# Mutating a minibinder against an IS200/IS605 transposase

A methionine sits at the end of a helix in the target, an IS200/IS605 family transposase from the Terrabacteria group. That helix, the loop after it and another helix rich in glutamate form the site facing a 63-residue minibinder. Every structure and binding outcome described here is a computational prediction, with no measurement behind it.

Target sequence: MPKSCTYVYVHFVWATWDRQPFITPDIEEPIYQCIAEKCHELQCGLLVIGGIADHVHVLARLHPTVSIAKLAKGMKGGSSHLMTHMIKQATPFRWQGCYGAFSVSQSHVRSVNDYIKHQKQRHAQDKLWPLLETCEEYADPNL

Starting binder: MRVAKKIILKRLTKEEVERLVRENGIDPGDVEVESDGDDVHVYFSTASAFRRFLRALRRRMPQ

Predicted structure:
Amino acid sequence: MPKSCTYVYVHFVWATWDRQPFITPDIEEPIYQCIAEKCHELQCGLLVIGGIADHVHVLARLHPTVSIAKLAKGMKGGSSHLMTHMIKQATPFRWQGCYGAFSVSQSHVRSVNDYIKHQKQRHAQDKLWPLLETCEEYADPNL
Amino acid sequence: MRVAKKIILKRLTKEEVERLVRENGIDPGDVEVESDGDDVHVYFSTASAFRRFLRALRRRMPQ
């Protein structure tokens, strides 16, 4: 088959259940690596992962055969499975049921990448972009 | 051993963890494994050994 070349970028965001600070420093790296490897397994290009103890942001380039939902389920499901079955942790670990996903134009990829890369600093300094932090199930019904 | 990373595993034995290390080309000098009851504590002297181990661990999990 001929090669295809697509540049479709999606910013995913989701939180822990009840926004509890479940992502402690000792499990953050295993969770992020699992998410990165799920992106690779689904042929999606990972650009950056970031977040703090209660949520995660992912910027990824979608493969043309992979839906937003399939990638989100892979990332959340894979990391949840790792934590449930393999890694011992002091507190329960659970994701919220929903996620936010936002298209990112080519011209904004760098700024969104930088926003995600510096999540801990931005939260500490209260320098957030509110729309990119939205991952609750409620949505504007006119969209 | 200077510890750069640590992880606590459930549902694996010390022997199974040591086998994972050998089978995945991870330098055993970079890893210490200690049983603690039903859990296994794994200590890594480098971040590289830790990341390789995590990849190996995930490959054992069903999809």
């Amino acid at each position: 088959m001929p090669k295809s070349c697509t540049y479709v970028y999606v910013h995913f965001v989701w939180a822990t259940w009840d926004r509890q600070p479940f992502i402690t420093p000792d499990i953050e790296e295993p969770i992020y690596q699992c998410i990165a490897e799920k992106c690779h397994e689904l042929q999606c290009g990972l650009l950056v992962i970031g977040g703090i103890a209660d949520h995660v942001h992912v910027l990824a380039r979608l493969h043309p055969t992979v839906s937003i939902a399939k990638l989100a389920k892979g990332m959340k499901g894979g990391s949840s499975h790792l934590m449930t079955h393999m890694i011992k942790q002091a507190t329960p670990f659970r994701w919220q049921g929903c996620y936010g996903a936002f298209s990112v134009s080519q011209s904004h990829v760098r700024s969104v990448n930088d926003y995600i890369k510096h999540q801990k600093q931005r939260h500490a300094q209260d320098k957030l972009w509110p729309l990119l932090e939205t991952c609750e199930e409620y949505a504007d019904p006119n969209l | 051993m200077r510890v750069a990373k640590k992880i606590i595993l459930k549902r694996l034995t010390k022997e199974e963890v040591e086998r994972l290390v050998r089978e995945n080309g991870i330098d055993p000098g970079d890893v210490e494994v200690e049983s603690d009851g039903d859990d296994v504590h794994v200590y890594f002297s480098t971040a590289s050994a830790f990341r390789r181990f995590l990849r190996a661990l995930r490959r054992r999990m069903p999809q």

Each mutant is made from the baseline, the best design so far, and compared with it. All mutations are in the binder.

## S48R

Ser48, in the binder's second helix, has no lasting contact with the target. Do the predictions make S48R worth synthesizing for tighter binding?

Result: Probably not; predicted binding looks unchanged, and the baseline stays. Arginine also finds no partner, so its length and charge apparently go unused.

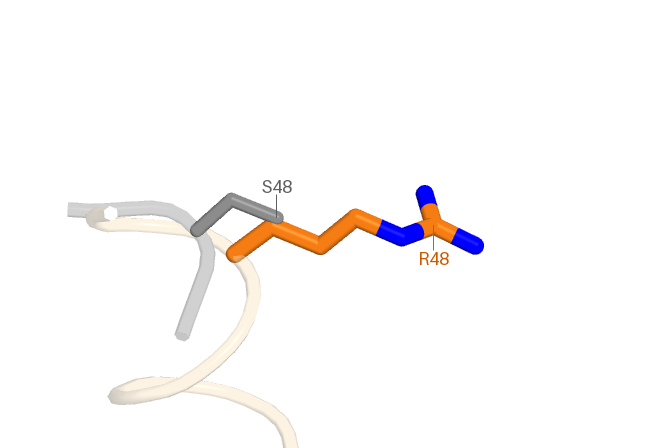
S48R, with no target residue near enough to draw; close-ups show old side chains in gray, new ones in orange and target residues in blue. Dashes in these pictures mark polar contacts in a single prediction; the text follows the consensus of the predictions, so the two can differ.

## K5Y and K10D

Lys5, in the binder's first strand, forms a salt bridge with target Glu29. Lys10, in the following loop, lies against target His85, Met86 and Ile87 and hydrogen-bonds to the backbone of Thr84 and Met86. Does this pair favour predicted binding or disfavour it?

Result: It strongly disfavours it and is dropped. No reliable binding arrangement emerges. Tyrosine cannot form the salt bridge, and aspartate may be repelled by the backbone carbonyls at the helix end, but the two effects cannot be separated.

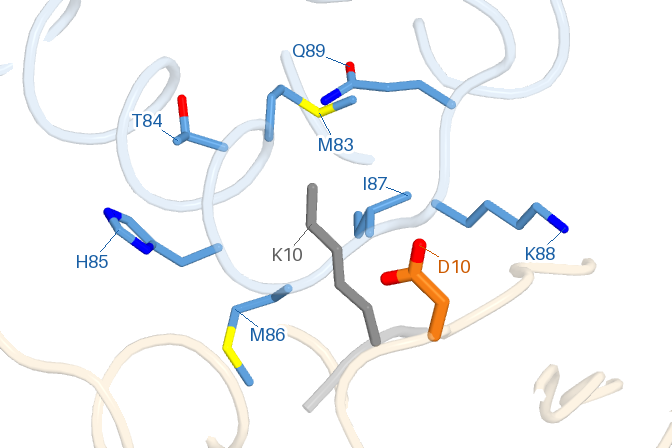
K10D beside target residues Met83 through Gln89.

## F50Y

Phe50, in the binder's second helix, rests against target Glu29 and Pro30. Is F50Y predicted to make a weaker binder?

Result: No, modelled binding is about the same, and Phe50 stays. Tyrosine touches the same residues, suggesting that the ring does the work and the hydroxyl adds little.

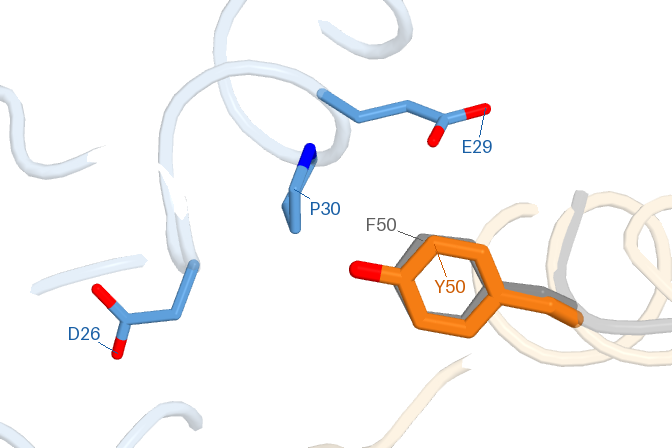
F50Y with target Asp26, Glu29 and Pro30.

## L57S

Leu57, further along that helix, contacts target Met86. Does L57S improve predicted binding?

Result: No, it makes it much worse, and Leu57 stays. The binder has no dependable placement. Small, polar serine probably leaves a gap beside the methionine and may also destabilize the binder's helix.

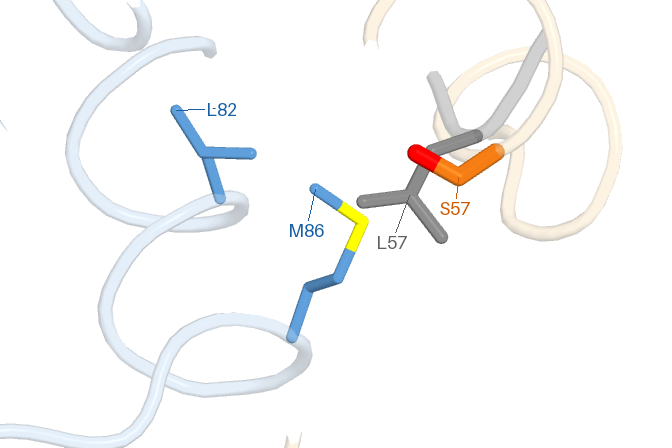
L57S with target Leu82 and Met86.

## R11F and R51Y

The binder's loop residue Arg11 touches and hydrogen-bonds to target His85. Its helical Arg51 touches target Gln33, with a hydrogen bond involving the backbone. Is this mutant worth synthesizing for tighter binding?

Result: No, it is predicted to bind far worse and is discarded. The complex becomes too uncertain to assign contacts. Rigid rings may suit these polar partners less well than flexible arginines, though either mutation could be responsible.

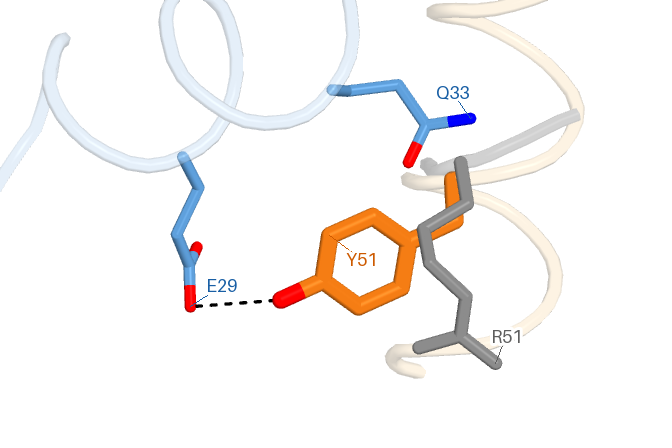
R51Y with target Glu29 and Gln33.

## R51L

Here Arg51, the binder's contact with target Gln33, changes alone. Does leucine favour modelled binding or disfavour it?

Result: It disfavours it, so Arg51 stays. Again there is no trustworthy arrangement to inspect. Both leucine and tyrosine remove a positive charge near target Glu29, a plausible cost shared by the two mutants.

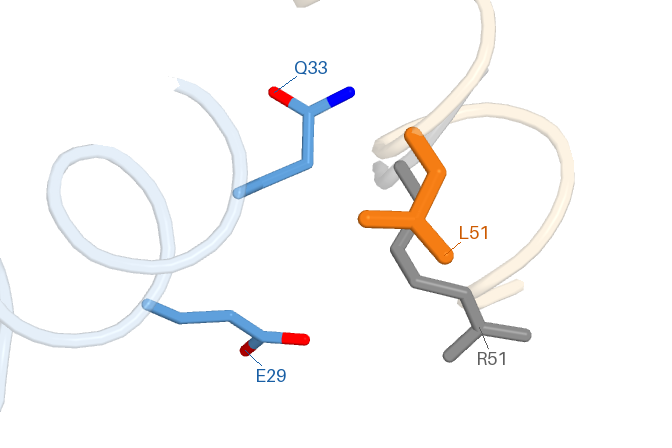
R51L with target Glu29 and Gln33.

## R60Y and M61A

Near the end of the binder's second helix, Arg60 has no regular partner, while Met61 contacts target His81, Leu82 and Met86. Is this pair expected to weaken binding?

Result: No, predicted binding is stronger, and both mutations enter the baseline. Tyr60 meets target Met86, while Ala61 makes no consistent contact. The binder's Leu57 gains target Leu82, and its Leu12 loses Met86. Aromatic rings pair well with methionine, and alanine may make room for repacking, but neither mutation can be credited alone.

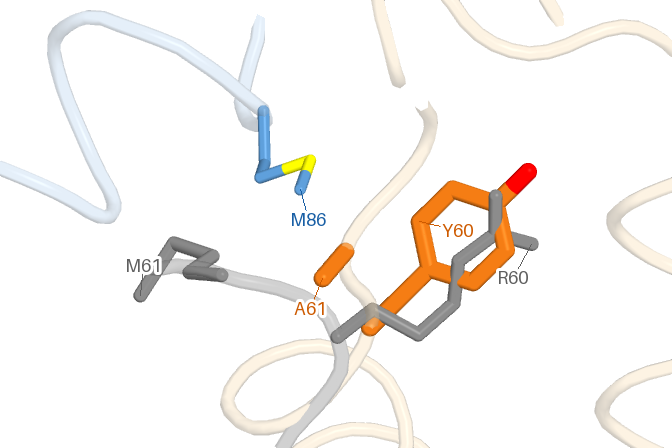
M61A and R60Y with target Met86, the old binder overlaid on the new pose.

## R58I

The binder's helical Arg58 touches target Cys34 and forms salt bridges with Glu37 and Glu41, but lies close to the target's positive Lys38. Does R58I improve computed binding?

Result: Yes, and it joins the baseline. Ile58 nestles against target Gln33, Cys34, Glu37 and Leu82, while the binder's Arg59 takes up a salt bridge with Glu37. Some contacts fade, including binder Phe50 with target Pro30. Better nonpolar packing and relief of the repulsion from Lys38 probably outweigh the losses.

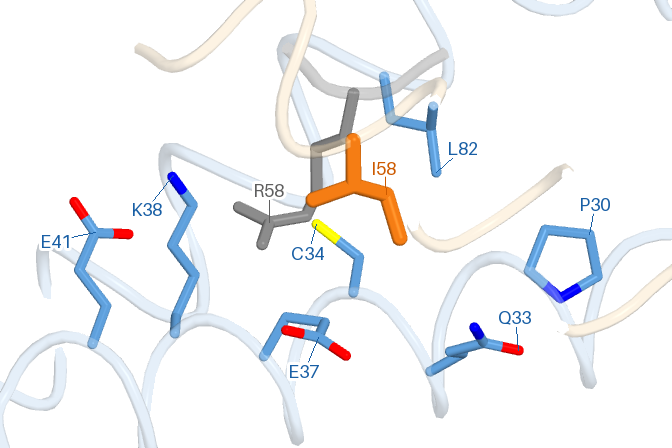
R58I with target Gln33, Cys34, Glu37, Lys38, Glu41 and Leu82.

## F50Y and I58Y

In this baseline, Phe50 touches target Glu29, and Ile58 sits among target Gln33, Cys34, Glu37 and Leu82. Is the double tyrosine mutant worth synthesizing for tighter binding?

Result: No, it is expected to bind worse and is set aside. Tyr50 touches target Glu29 and Pro30. Tyr58 keeps target Cys34 and Glu37 and hydrogen-bonds to Glu41, but loses Gln33 and Leu82. Since F50Y was neutral on an earlier baseline, a poor fit of the ring at 58 is the likelier cause.

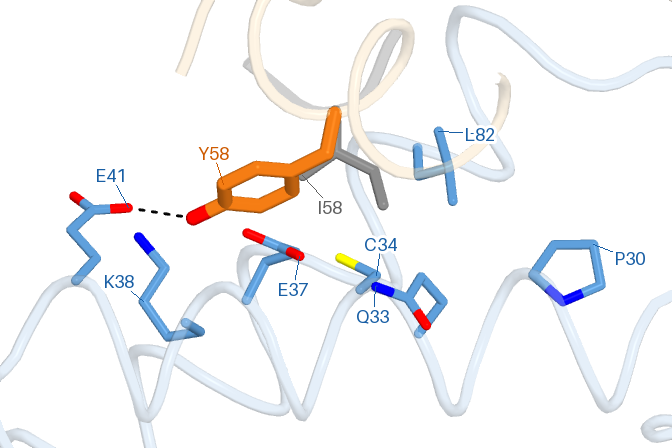
I58Y with target Gln33, Cys34, Glu37, Glu41 and Leu82.

## E34V

The binder's Glu34, in its second strand, does not engage the target. Does E34V favour or disfavour predicted binding?

Result: Neither, it seems, and the baseline stands. Valine generally suits strands, but it too stays clear of the target.

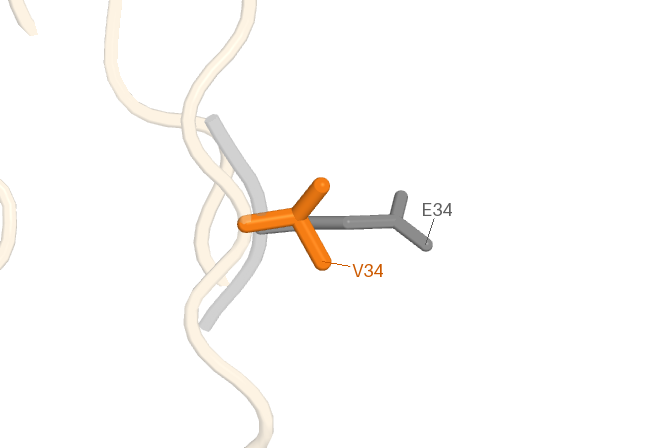
E34V, with no target residue close enough to show.

## K10L and I58V

The binder's Lys10 hydrogen-bonds to the backbone of target Thr84 and Met86 and touches His85, Met86 and Lys88. Its Ile58 contacts target Gln33, Cys34, Glu37 and Leu82. Is this pair predicted to make a weaker binder?

Result: Yes, far weaker in the model, and neither is kept. Leu10 only grazes target Met86 and Ile87, and Val58 retains just Cys34 and Glu37. The binder shifts, so the backbone bonds to target Lys88 and Met86 pass from its residues 8 and 10 to 9 and 11. Losing lysine's amino group may let the strand slip, while valine may be too short to reach Leu82; their shares are unknown.

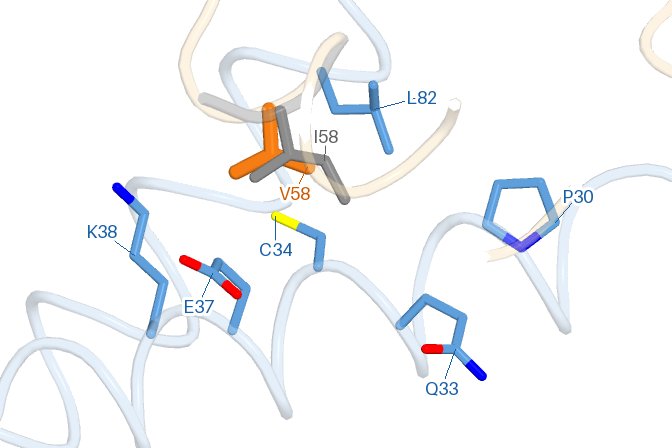
I58V with target Gln33, Cys34, Glu37 and Leu82.

## L54H and R59W

In the binder's second helix, Leu54 lies against target Pro30 and Gln33, and Arg59 pairs with target Glu37. Do these mutations improve predicted binding?

Result: No, they make it far worse and are dropped. His54 touches target Pro30 and Leu82 and hydrogen-bonds to Gln33, while Trp59 leans on target Glu41. The salt bridge at 59 disappears, as does that between binder Lys5 and target Glu29, although binder Arg51 gains one with Glu29. Burying a polar histidine or losing arginine's charge could each explain the decline.

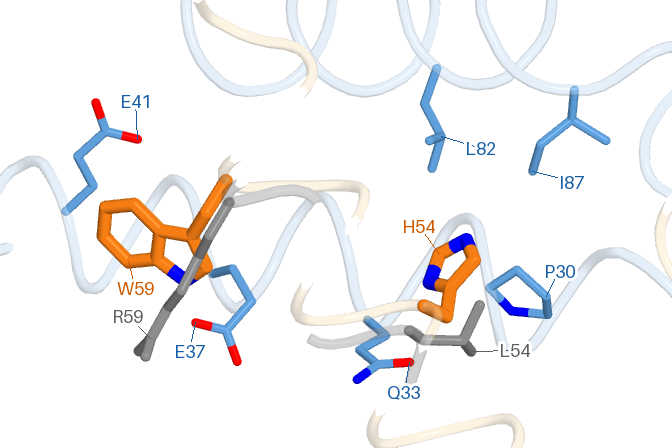
L54H and R59W with target Pro30, Gln33, Glu37, Glu41 and Leu82.

## I7L and L9R

The binder's Ile7 and Leu9, in its first strand, both touch target Ile87. Is this mutant worth synthesizing for tighter binding?

Result: No, its predicted binding is much poorer, and the baseline holds. Leu7 just brushes Ile87, and Arg9 has no stable partner. The binder's Lys10 also loses its hydrogen bonds to target Thr84 and Met86. Together the mutations probably disrupt a nonpolar surface that holds the strand and loop in place.

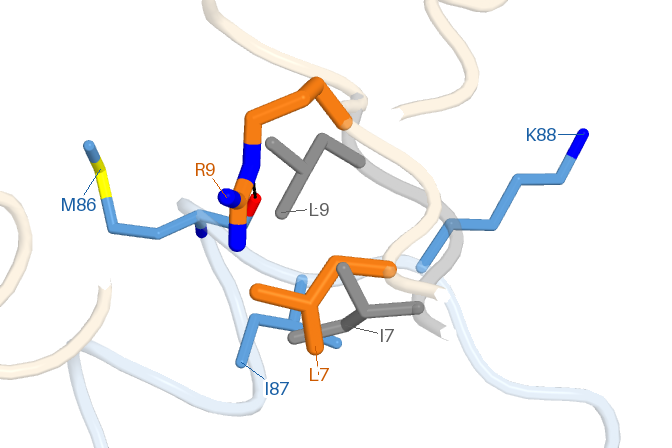
L9R and I7L with target Met86, Ile87 and Lys88.

## K10N

Now the binder's Lys10, which bonds to the backbone of target Thr84 and Met86 and touches His85, Met86 and Lys88, changes alone. Does asparagine favour computed binding or disfavour it?

Result: It disfavours it, and Lys10 stays. Asn10 keeps the backbone bond to target Met86 and contact with Lys88, but loses the Thr84 bond and the packing against His85 and Met86. Lysine's reach and positive tip probably suit the helix end; aspartate, leucine and asparagine all lack that combination.

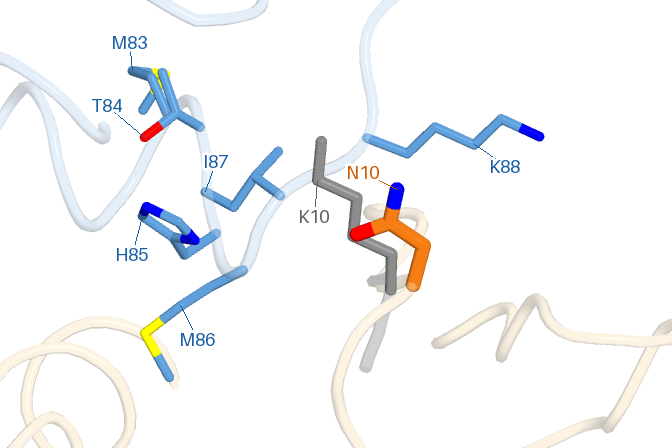
K10N beside target residues Met83 through Lys88.

## P62N

Pro62, at the end of the binder's second helix, makes no persistent target contact. Is P62N expected to weaken binding?

Result: No, predicted binding is stronger, and this mutant becomes the baseline. Asn62 hydrogen-bonds to target Lys38. The binder's Lys10 regains a bond to the backbone of target Met83, while its Leu9 loses target Ile87. The new polar contact may help, as may freeing the helix end from proline's constraints.

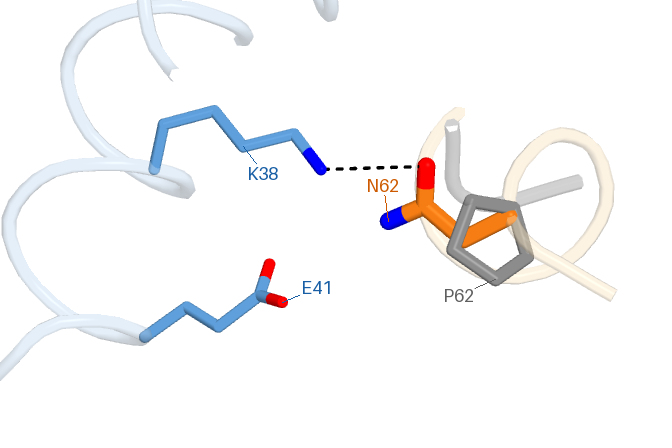
P62N with target Lys38 and Glu41.

## E32V

Glu32, in the binder's second strand, has no steady partner on the target. Does E32V improve modelled binding?

Result: No, it is roughly neutral and is not kept. Valine makes no contact either, so this position seems to lie outside the interface.

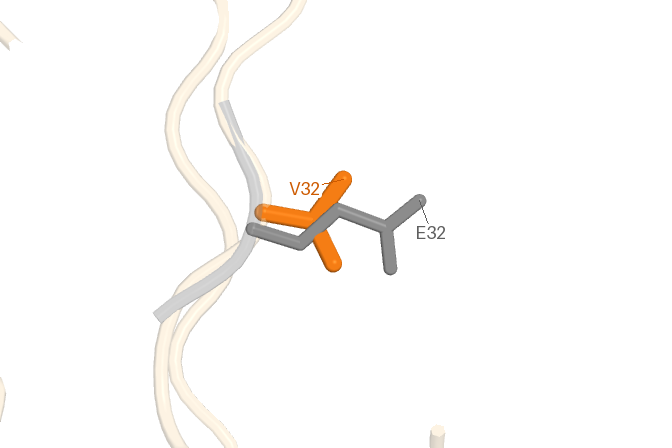
E32V, with no target residue within drawing range.

## A61N

In the current baseline, the binder's helical Ala61 touches target Met86 and makes a backbone hydrogen bond to target His81. Is A61N worth synthesizing for tighter binding?

Result: No, it is predicted to bind worse, so Ala61 stays. Asn61 hydrogen-bonds to target His81 and touches His81, Leu82 and Met86. The binder's Asn62 gains a bond to target Glu41, while its Lys10 loses the one to target Met83. The contacts do not clearly explain the decline, though burying a polar amide may be costly.

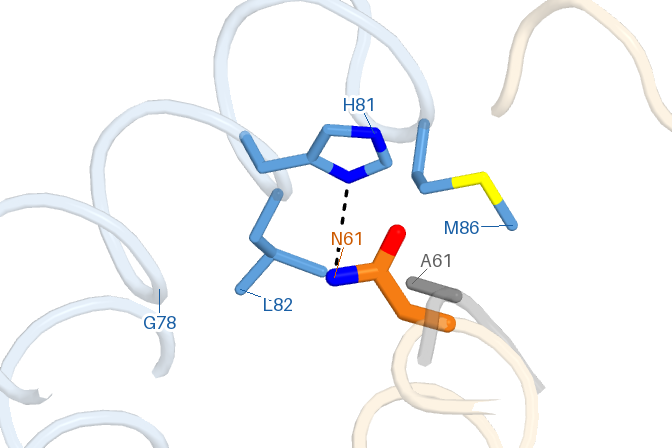
A61N with target Gly78, His81, Leu82 and Met86.

## What this target wants from a binder

The best design carries R58I, R60Y, M61A and P62N. It is predicted to bind far better than the start, with a confidently modelled interface.

Final binder: MRVAKKIILKRLTKEEVERLVRENGIDPGDVEVESDGDDVHVYFSTASAFRRFLRALIRYANQ

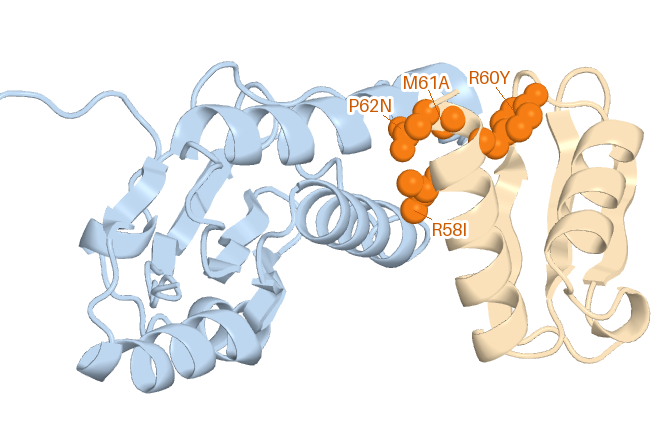
The final complex, with the target pale blue, the binder pale orange and side chains that differ from the start as orange spheres.

The predictions favour a largely nonpolar face on the binder's second helix. Leu54 covers target Pro30 and Gln33, Ile58 fits between target Cys34 and Leu82, and Leu57 and Tyr60 meet target Met86. Small Ala61 is preferred to asparagine, and position 50 accepts phenylalanine or tyrosine.

They also favour keeping the first strand and loop intact. The binder's Ile7 rests against target Ile87, its Ile8 pairs backbones with target Lys88, and its long, positive Lys10 reaches the backbone of target Met83 and Thr84.

Around the edges, the modelled partners are complementary: binder Lys5 with target Glu29, Arg55 with target Glu37, Asp39 with target Lys88, Arg11 with target His85, Arg51 with target Gln33, and Asn62 with target Lys38.

The predictions argue against serine at binder position 57, arginine at 58, leucine at 51 and shortening Lys10. Paired mutations also cast doubt on tyrosine or valine at 58, histidine at 54 and arginine at 9. The changes at 32, 34 and 48, which do not contact the target, offer no predicted gain.